The site on SdhE, an FAD assembly factor from Candidatus Endolissoclinum faulkneri, posed a problem of mixed chemistry. Its largely helical surface set methionines, leucines and valine among polar and charged groups, so a binder had to cover greasy patches without stranding their neighbors away from water.

Target sequence: MTKALEARKKQLRYRSTHTGSKDTELILGQFANKHLESLGESDLDKYEHLLNIEHNLLYRLITNKKIPDKELDTSVLQMLRMLTLNCIK

Starting nanobody: EVQLQESGGGLVQAGGSLRLSCAASGSTFIPDLMGWYRQAPGKQREVVAVISKGGSAKYVDSVKGRFTISRDNAKNTVYLQMNSLKPEDTAVYYCNVYQQAGYPDFEWGKGTLVTVSS

Predicted structure:
């Protein structure tokens, strides 16, 4: 694993826990803590793309309140939706 | 590698019921979560229900009170009892599993078609 990849994963872990909302930080932080180190580069790209979108849109996507654009409709998003649904009342 | 096989779909009149099943084979461990998704024609896949290893079930608002998710951990099988079906429930239904240890499983099954006629 290169220094650049390690730095990327460290930054993504930080971003996962600093999204600006406790609900999204809980879900994204748990996902990152369990999986970020083992994700393949393609899935890491998909996850980073989700972290790059505007926070309120991200919240609505992972809570299944918004139908994603095709570029965002990835297996990573659908796994996050399963995790989110499991955690909310 | 986990393999998912959905079954139980078919054609049903509005107001009717169907029971879907999905077996997860190819693994001896019990998944932390099992869930059902659906994809209506021309639409994106959406989660509808999830159940934990301990049996705690959660639902999206559009199916609450009509759908019941359950699981049999001995068979690694998840079920979806769908009552009071509406034409809007017409979709291909997929199951999936989540395990918090290791690499996430992003594999999808082939799905099972549910058609609800008015």
């Amino acid at each position: 694993m290169t220094k650049a990849l390690e730095a990327r994963k460290k930054q993504l872990r930080y971003r996962s826990t600093h999204t600006g909302s406790k609900d999204t930080e809980l879900i994204l932080g748990q996902f990152a803590n369990k999986h970020l180190e083992s994700l393949g580069e393609s899935d890491l790209d998909k996850y980073e793309h989700l972290l790059n979108i505007e926070h309120n849109l991200l919240y609505r996507l992972i809570t299944n309140k918004k139908i994603p654009d095709k570029e965002l409709d990835t297996s990573v998003l659908q796994m996050l939706r399963m995790l989110t649904l499991n955690c909310i009342k | 590698e986990v393999q998912l096989q959905e079954s139980g779909g078919g054609l049903v009149q509005a107001g009717g019921s169907l029971r879907l099943s999905c077996a997860a084979s190819g693994s001896t461990f019990i998944p932390d979560l099992m869930g059902w998704y659906r994809q209506a024609p021309g639409k994106q896949r959406e989660v509808v229900a999830v159940i934990s290893k301990g049996g705690s079930a959660k639902y999206v608002d559009s199916v609450k009170g009509r759908f019941t998710i359950s699981r049999d951990n001995a068979k690694n099988t998840v079920y979806l009892q769908m009552n009071s079906l509406k034409p809007e429930d017409t979709a291909v239904y997929y199951c999936n599993v989540y395990q918090q240890a290791g690499y996430p499983d992003f594999e999808w099954g082939k799905g099972t078609l549910v058609t609800v006629s008015s």

Residues are numbered sequentially along each chain, not by an antibody scheme. All structures were computer models, and every effect on binding was predicted by scoring them rather than measured.

In the starting model, the nanobody's CDR3 lay across target F31, H35, L39, D43 and the stretch from S75 to L83. CDR1 and CDR2 covered target residues between M82 and N86, while the framework reached Q78 and the loop around I67. Each mutant was built on the current lead and compared with it.

## Mutant 1: D105S/F106L

The CDR3 pair D105S/F106L was predicted to improve binding. Binder residue 105 only grazed target M79, whether aspartate or serine. At 106, leucine kept phenylalanine's contacts with target D43, S75, V76 and M79, lost L39, and gained a backbone hydrogen bond to S75. That bond or the removal of a negative charge may have helped, but this mutant could not separate the two mutations. Both were carried forward in the new lead.

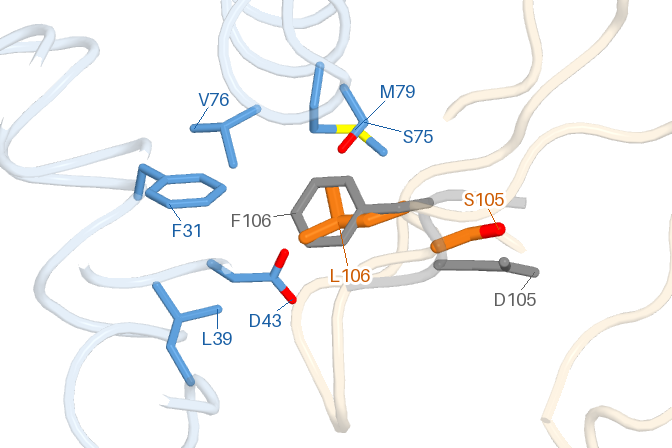
D105S/F106L near target L39, D43, S75, V76 and M79, with old side chains in gray, new ones in orange and target residues in blue. In every panel, a dashed line is a polar contact in that particular model; the text follows the consensus of the predictions, so the two can differ.

## Mutant 2: K58V/Y98H

For K58V/Y98H, the predicted effect was strongly negative, and no reliable complex emerged. In the lead, K58 of CDR2 lay against target L85, N86 and K89 and hydrogen-bonded to the N86 backbone. Y98 of CDR3 hydrogen-bonded to target H35 and touched M79 and L83. Valine cannot offer a side-chain hydrogen bond, and histidine is shorter and more polar than tyrosine, so either could have been responsible.

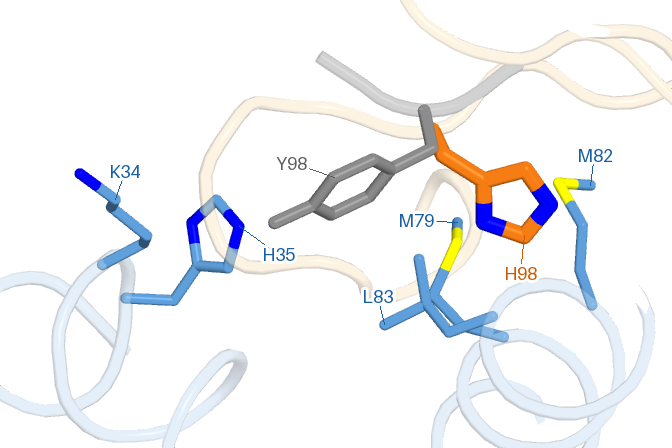
Y98H, laid onto the lead's pose, near target H35, M79 and L83.

## Mutant 3: V50L/Y98H

V50L/Y98H was predicted to bind far worse, again without a trustworthy pose. V50 of CDR2 had fitted against target M82, L85 and N86, where a longer leucine might crowd the interface. The recurrence of Y98H cast suspicion on losing the tyrosine, although that mutation was not tested alone.

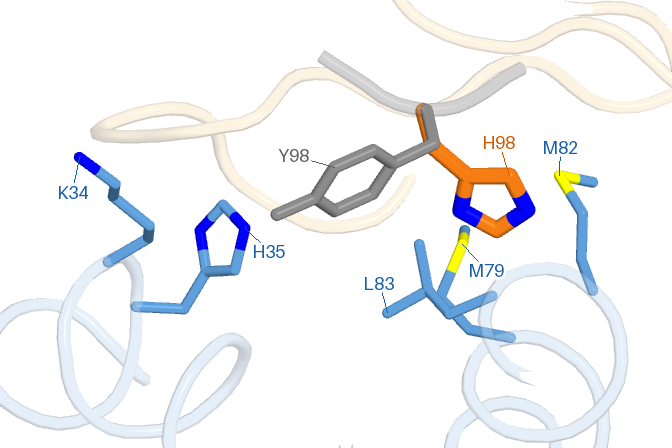
Y98H from this mutant, overlaid on the lead's pose beside target H35, M79 and L83.

## Mutant 4: L106P

L106P was far inferior by the score and could not be placed with confidence. The binder's leucine had covered target V76 and M79 while its backbone bonded to S75. Proline has less reach, lacks an amide hydrogen and restricts the backbone, so it probably disturbed both the packing and the shape of CDR3.

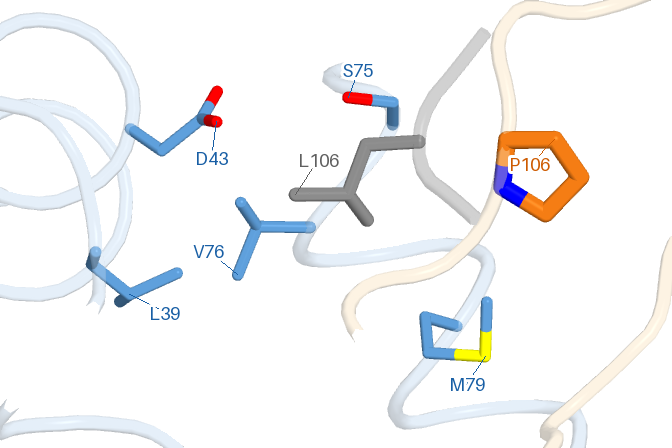
L106P, set onto the lead's pose, near target D43, S75, V76 and M79.

## Mutant 5: L33Q/K58Q

L33Q/K58Q was predicted to impair binding severely, leaving the pose uncertain. L33 of CDR1 had rested on target M82, L83 and N86, and glutamine would bring a polar amide to this mostly greasy patch. At binder position 58, glutamine could still donate a hydrogen bond but lacked lysine's charge and some of its length. The two effects could not be disentangled.

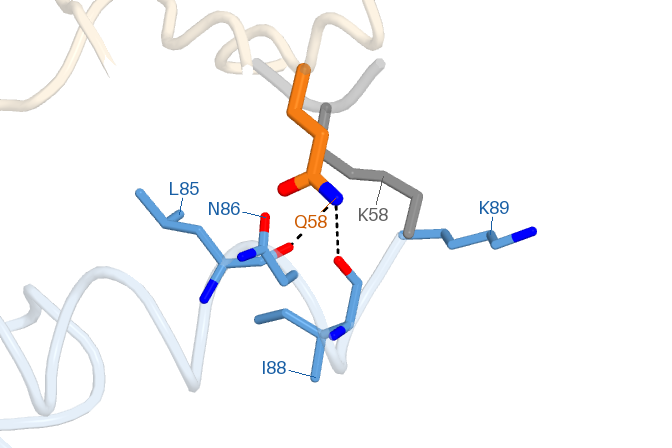
K58Q beside target L85, N86, I88 and K89.

## Mutant 6: Q99M

Q99M left predicted binding essentially unchanged. The CDR3 glutamine had only brushed target H35, and methionine made no persistent contact, suggesting that this side chain contributed little. Elsewhere, binder Y37 gained a hydrogen bond to target Q78 while binder R45 lost one. The mutation was not kept.

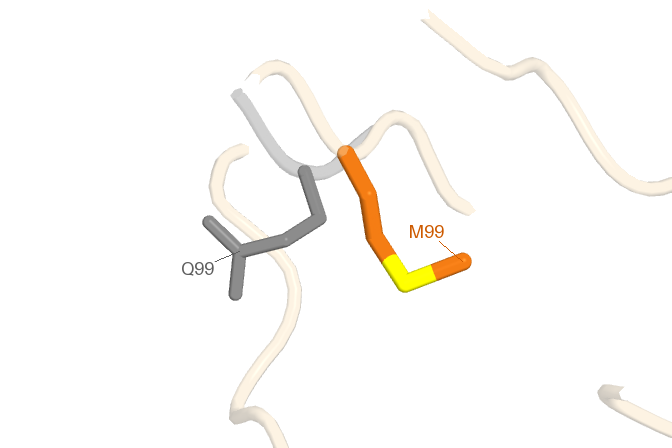
Q99M, with the old binder laid onto the new pose and no target residue close enough to be drawn.

## Mutant 7: K58Y

With K58Y, the predicted effect was sharply negative, and the model settled on no dependable pose. This single mutation showed that replacing the binder's lysine could be damaging by itself. A rigid aromatic ring presumably could not copy the way a flexible chain lay along target L85 and reached the N86 backbone.

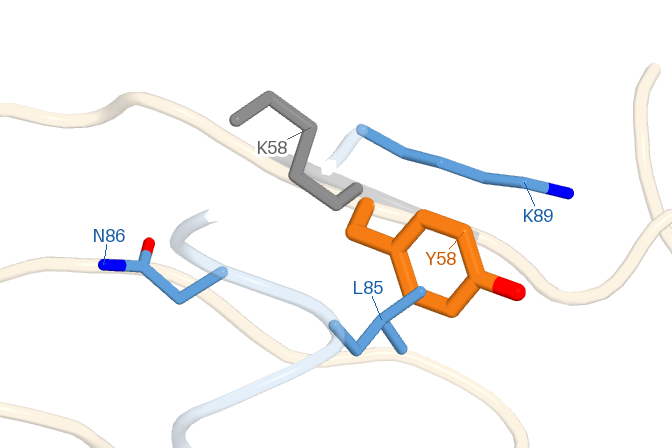
K58Y, superimposed on the lead's pose, near target L85, N86 and K89.

## Mutant 8: K58H

K58H was predicted to bind much worse and also lacked a credible pose. Histidine can donate a hydrogen bond, but it is short and mostly neutral. Valine, glutamine, tyrosine and histidine all lack lysine's long chain ending in a positive charge, a combination that plausibly suited the backbone carbonyl of target N86.

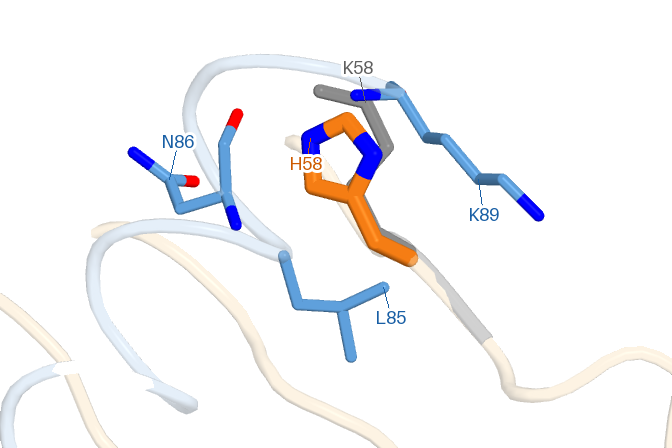
K58H, placed in the lead's pose, beside target L85, N86 and K89.

## Mutant 9: L33I/L106I

L33I/L106I was markedly inferior by the score. Binder I33 retained target M82 and N86 but lost L83. Binder I106 kept target S75 and M79 and picked up Q78, but gave up D43, V76 and the backbone bond to S75. Framework Y37 also lost its hold on target Q78. Isoleucine is about as greasy as leucine but branches nearer the backbone, so shape probably mattered at one or both positions.

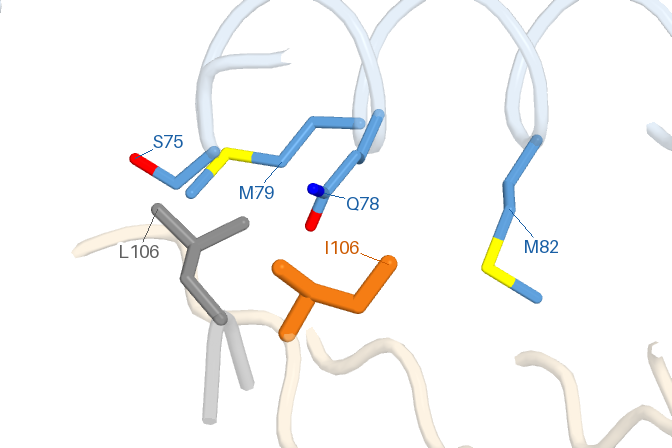
L106I near target S75, Q78, M79 and M82, with the old binder laid onto the new pose.

## Mutant 10: G35I

G35I was predicted to weaken binding greatly, and no convincing complex was found. The glycine, at the end of CDR1, had made only glancing contact with target M82. That need not have meant there was room to fill: isoleucine may have collided with the methionine or with neighboring binder side chains.

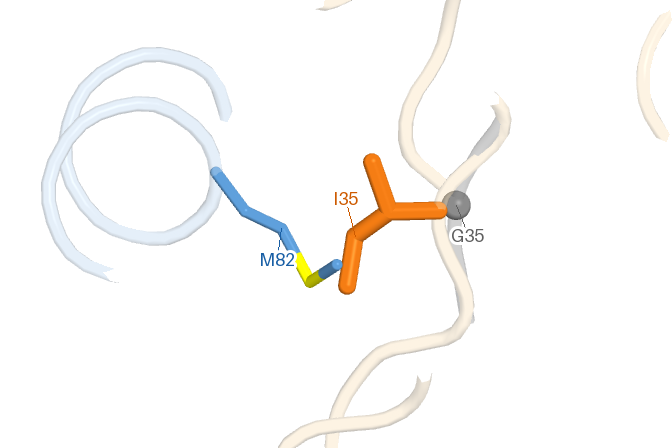
G35I, mapped onto the lead's pose, next to target M82.

## Mutant 11: Y103G

Y103G was predicted to bind worse. The CDR3 tyrosine had lain against target S38 and L39 and hydrogen-bonded to D43 and the G40 backbone, whereas glycine merely skimmed S38. Binder G102 also lost its backbone bond to target H35. A new salt bridge between framework R45 and target D73 apparently did not make up for the missing ring and hydroxyl.

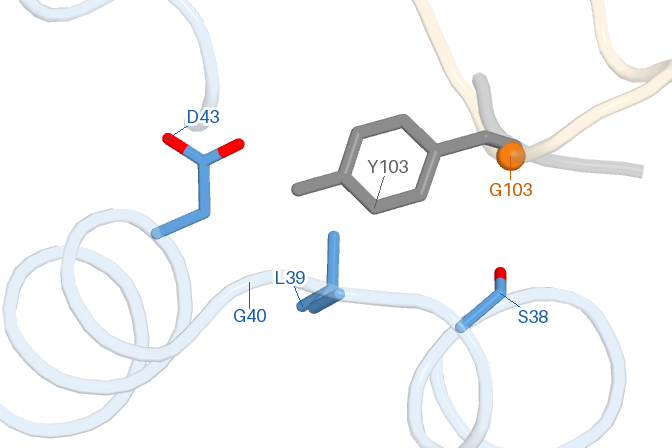
Y103G near target S38, L39, G40 and D43.

## Mutant 12: L33K/N96D

The predicted effect of L33K/N96D was heavily negative, with no reliable pose. Lysine replaced the binder leucine that touched target M82 and L83, and aspartate replaced a CDR3 asparagine at the fringe of target M79 and M82. Burying charge beside these nonpolar side chains would be costly, though neither mutation could be blamed individually.

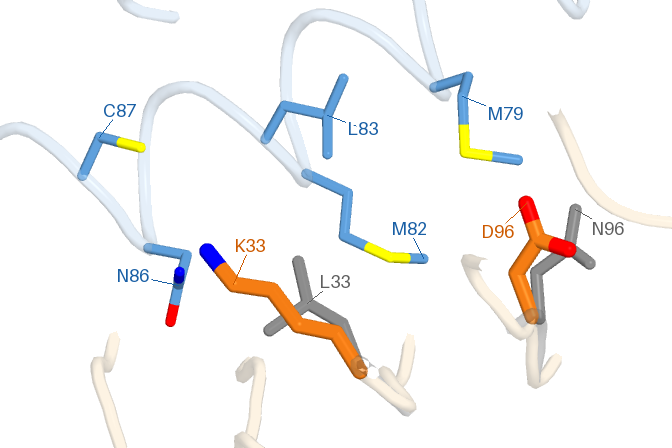
L33K/N96D, laid onto the lead's pose, near target M79, M82, L83 and N86.

## Mutant 13: Y59F/S105Y

Y59F/S105Y was predicted to impair binding substantially. Before and after, CDR2 residue 59 scarcely met target L85, and CDR3 residue 105 scarcely met target M79, so their own contacts did not explain the result. Backbone bonds from binder R45 to target Q78 and from binder G102 to target H35 disappeared, hinting at an indirect shift in the fit.

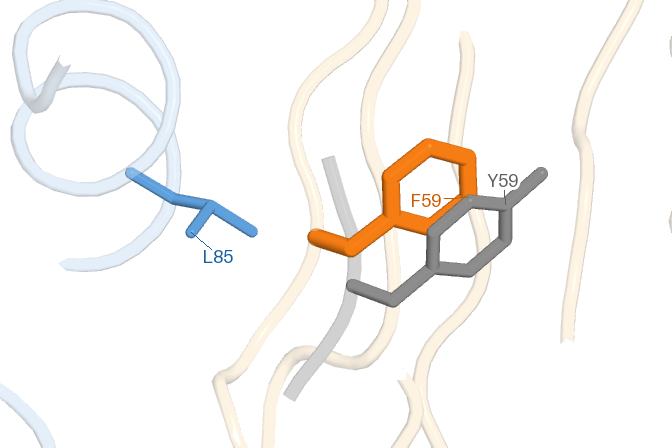
Y59F beside target L85.

## Mutant 14: L106F

L106F was superior by the score. Like leucine, the restored phenylalanine touched target D43, S75, V76 and M79 and kept the backbone bond to S75, so its broader ring may simply have filled the space better. Elsewhere, framework Q44 gained a hydrogen bond to the target P68 backbone, and contact with target M82 passed from binder L33 to V47. This mutant became the current lead, retaining S105.

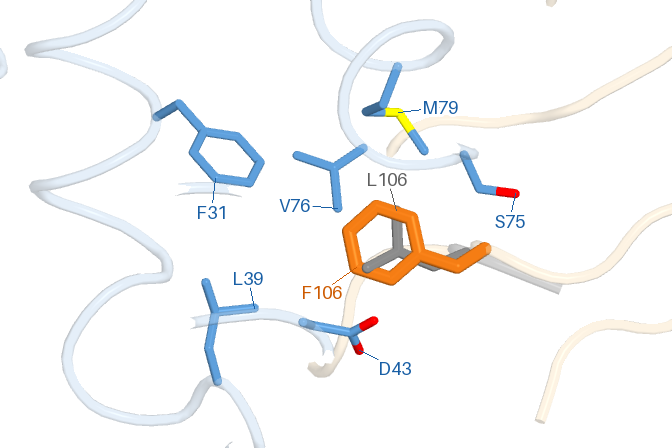
L106F among target F31, L39, D43, S75, V76 and M79.

## Mutant 15: Q100T/F106Q

Q100T/F106Q, both in CDR3, was predicted to bind far worse. Threonine at 100 touched target H35 instead of K34. Glutamine at 106 kept target M79 and gained Q78, but lost D43, S75 and V76 along with the backbone bond. A polar amide seemed a poor substitute for the ring, although Q100T may have contributed too.

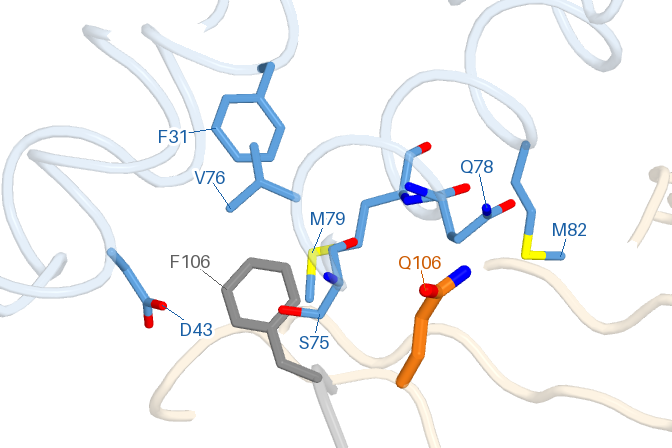
F106Q near target D43, S75, V76, Q78 and M79.

## Mutant 16: Y103G

Y103G, now on the lead carrying F106, had a strongly negative predicted effect. Packing against target L39 and hydrogen bonds to G40 and D43 vanished, leaving glycine only faintly in touch with H35 and S38. Binder F106 and W108 also lost their bonds to target S75, suggesting that the tyrosine helped hold the rest of the loop in place.

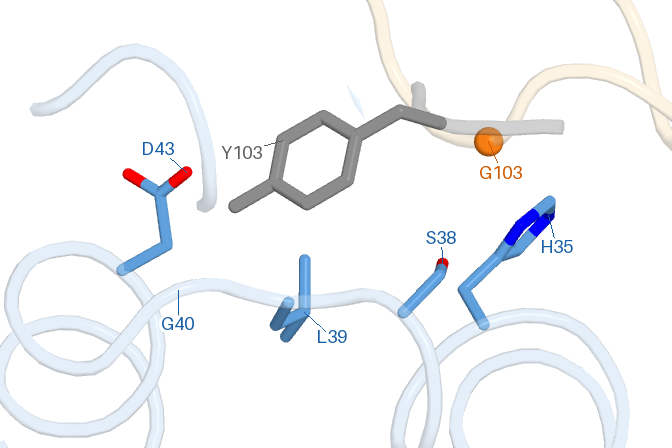
Y103G near target H35, S38, L39, G40 and D43.

## Mutant 17: P104L

P104L was much inferior by the score. The CDR3 leucine kept proline's contacts with target F31 and H35 and added M79, but binder Y103 lost target L39 and binder Q44 lost its bond to target P68. Proline's rigidity may have been worth more than the extra hydrophobic contact.

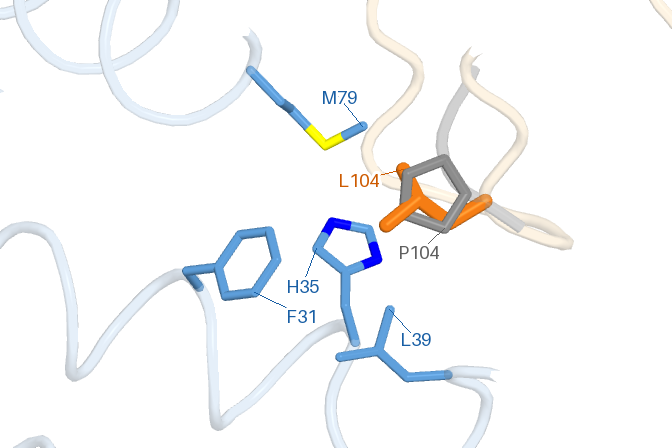
P104L near target F31, H35, L39 and M79.

## The resulting design

The best design was mutant 14: EVQLQESGGGLVQAGGSLRLSCAASGSTFIPDLMGWYRQAPGKQREVVAVISKGGSAKYVDSVKGRFTISRDNAKNTVYLQMNSLKPEDTAVYYCNVYQQAGYPSFEWGKGTLVTVSS

It had a confidently modelled interface and was predicted to bind far better than the starting nanobody. With F106 restored, D105S was the only difference, so the gain belonged to that mutation. Residue 105 hardly touched the target, making an indirect effect likely. Serine may have removed repulsion from target D43 or let CDR3 settle differently, consistent with new hydrogen bonds from binder Y103 to target G40 and from binder F106 and W108 to target S75.

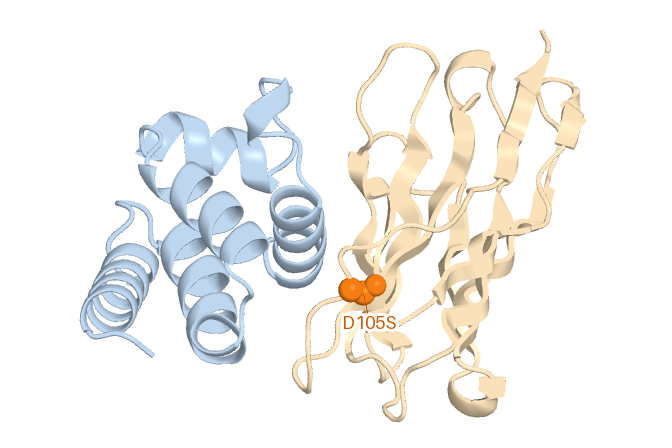
The final complex, with the target in pale blue, the binder in pale orange and the side chain changed by D105S as orange spheres.

## What this target wants

The predictions favored a large hydrophobic side chain at binder position 106, phenylalanine over leucine, against target V76 and M79. They also favored tyrosine at 103 to cover target L39 and bond to G40 and D43, proline at 104 against target F31 and H35, and serine over aspartate at 105. In CDR2, they favored the long, charged K58 reaching the target N86 backbone.

Evidence for keeping binder L33 and V50 on the patch from target M82 to N86, and Y98 against target H35, came only from paired mutations. Framework Y37, Q44, R45, V47 and W108 contributed contacts but went untested.

The predictions argued against proline at binder position 106, bulk at 35, stripping the side chain from 103 and replacing K58 or P104. Less conclusively, they discouraged polar or charged groups facing the target's methionines and leucines.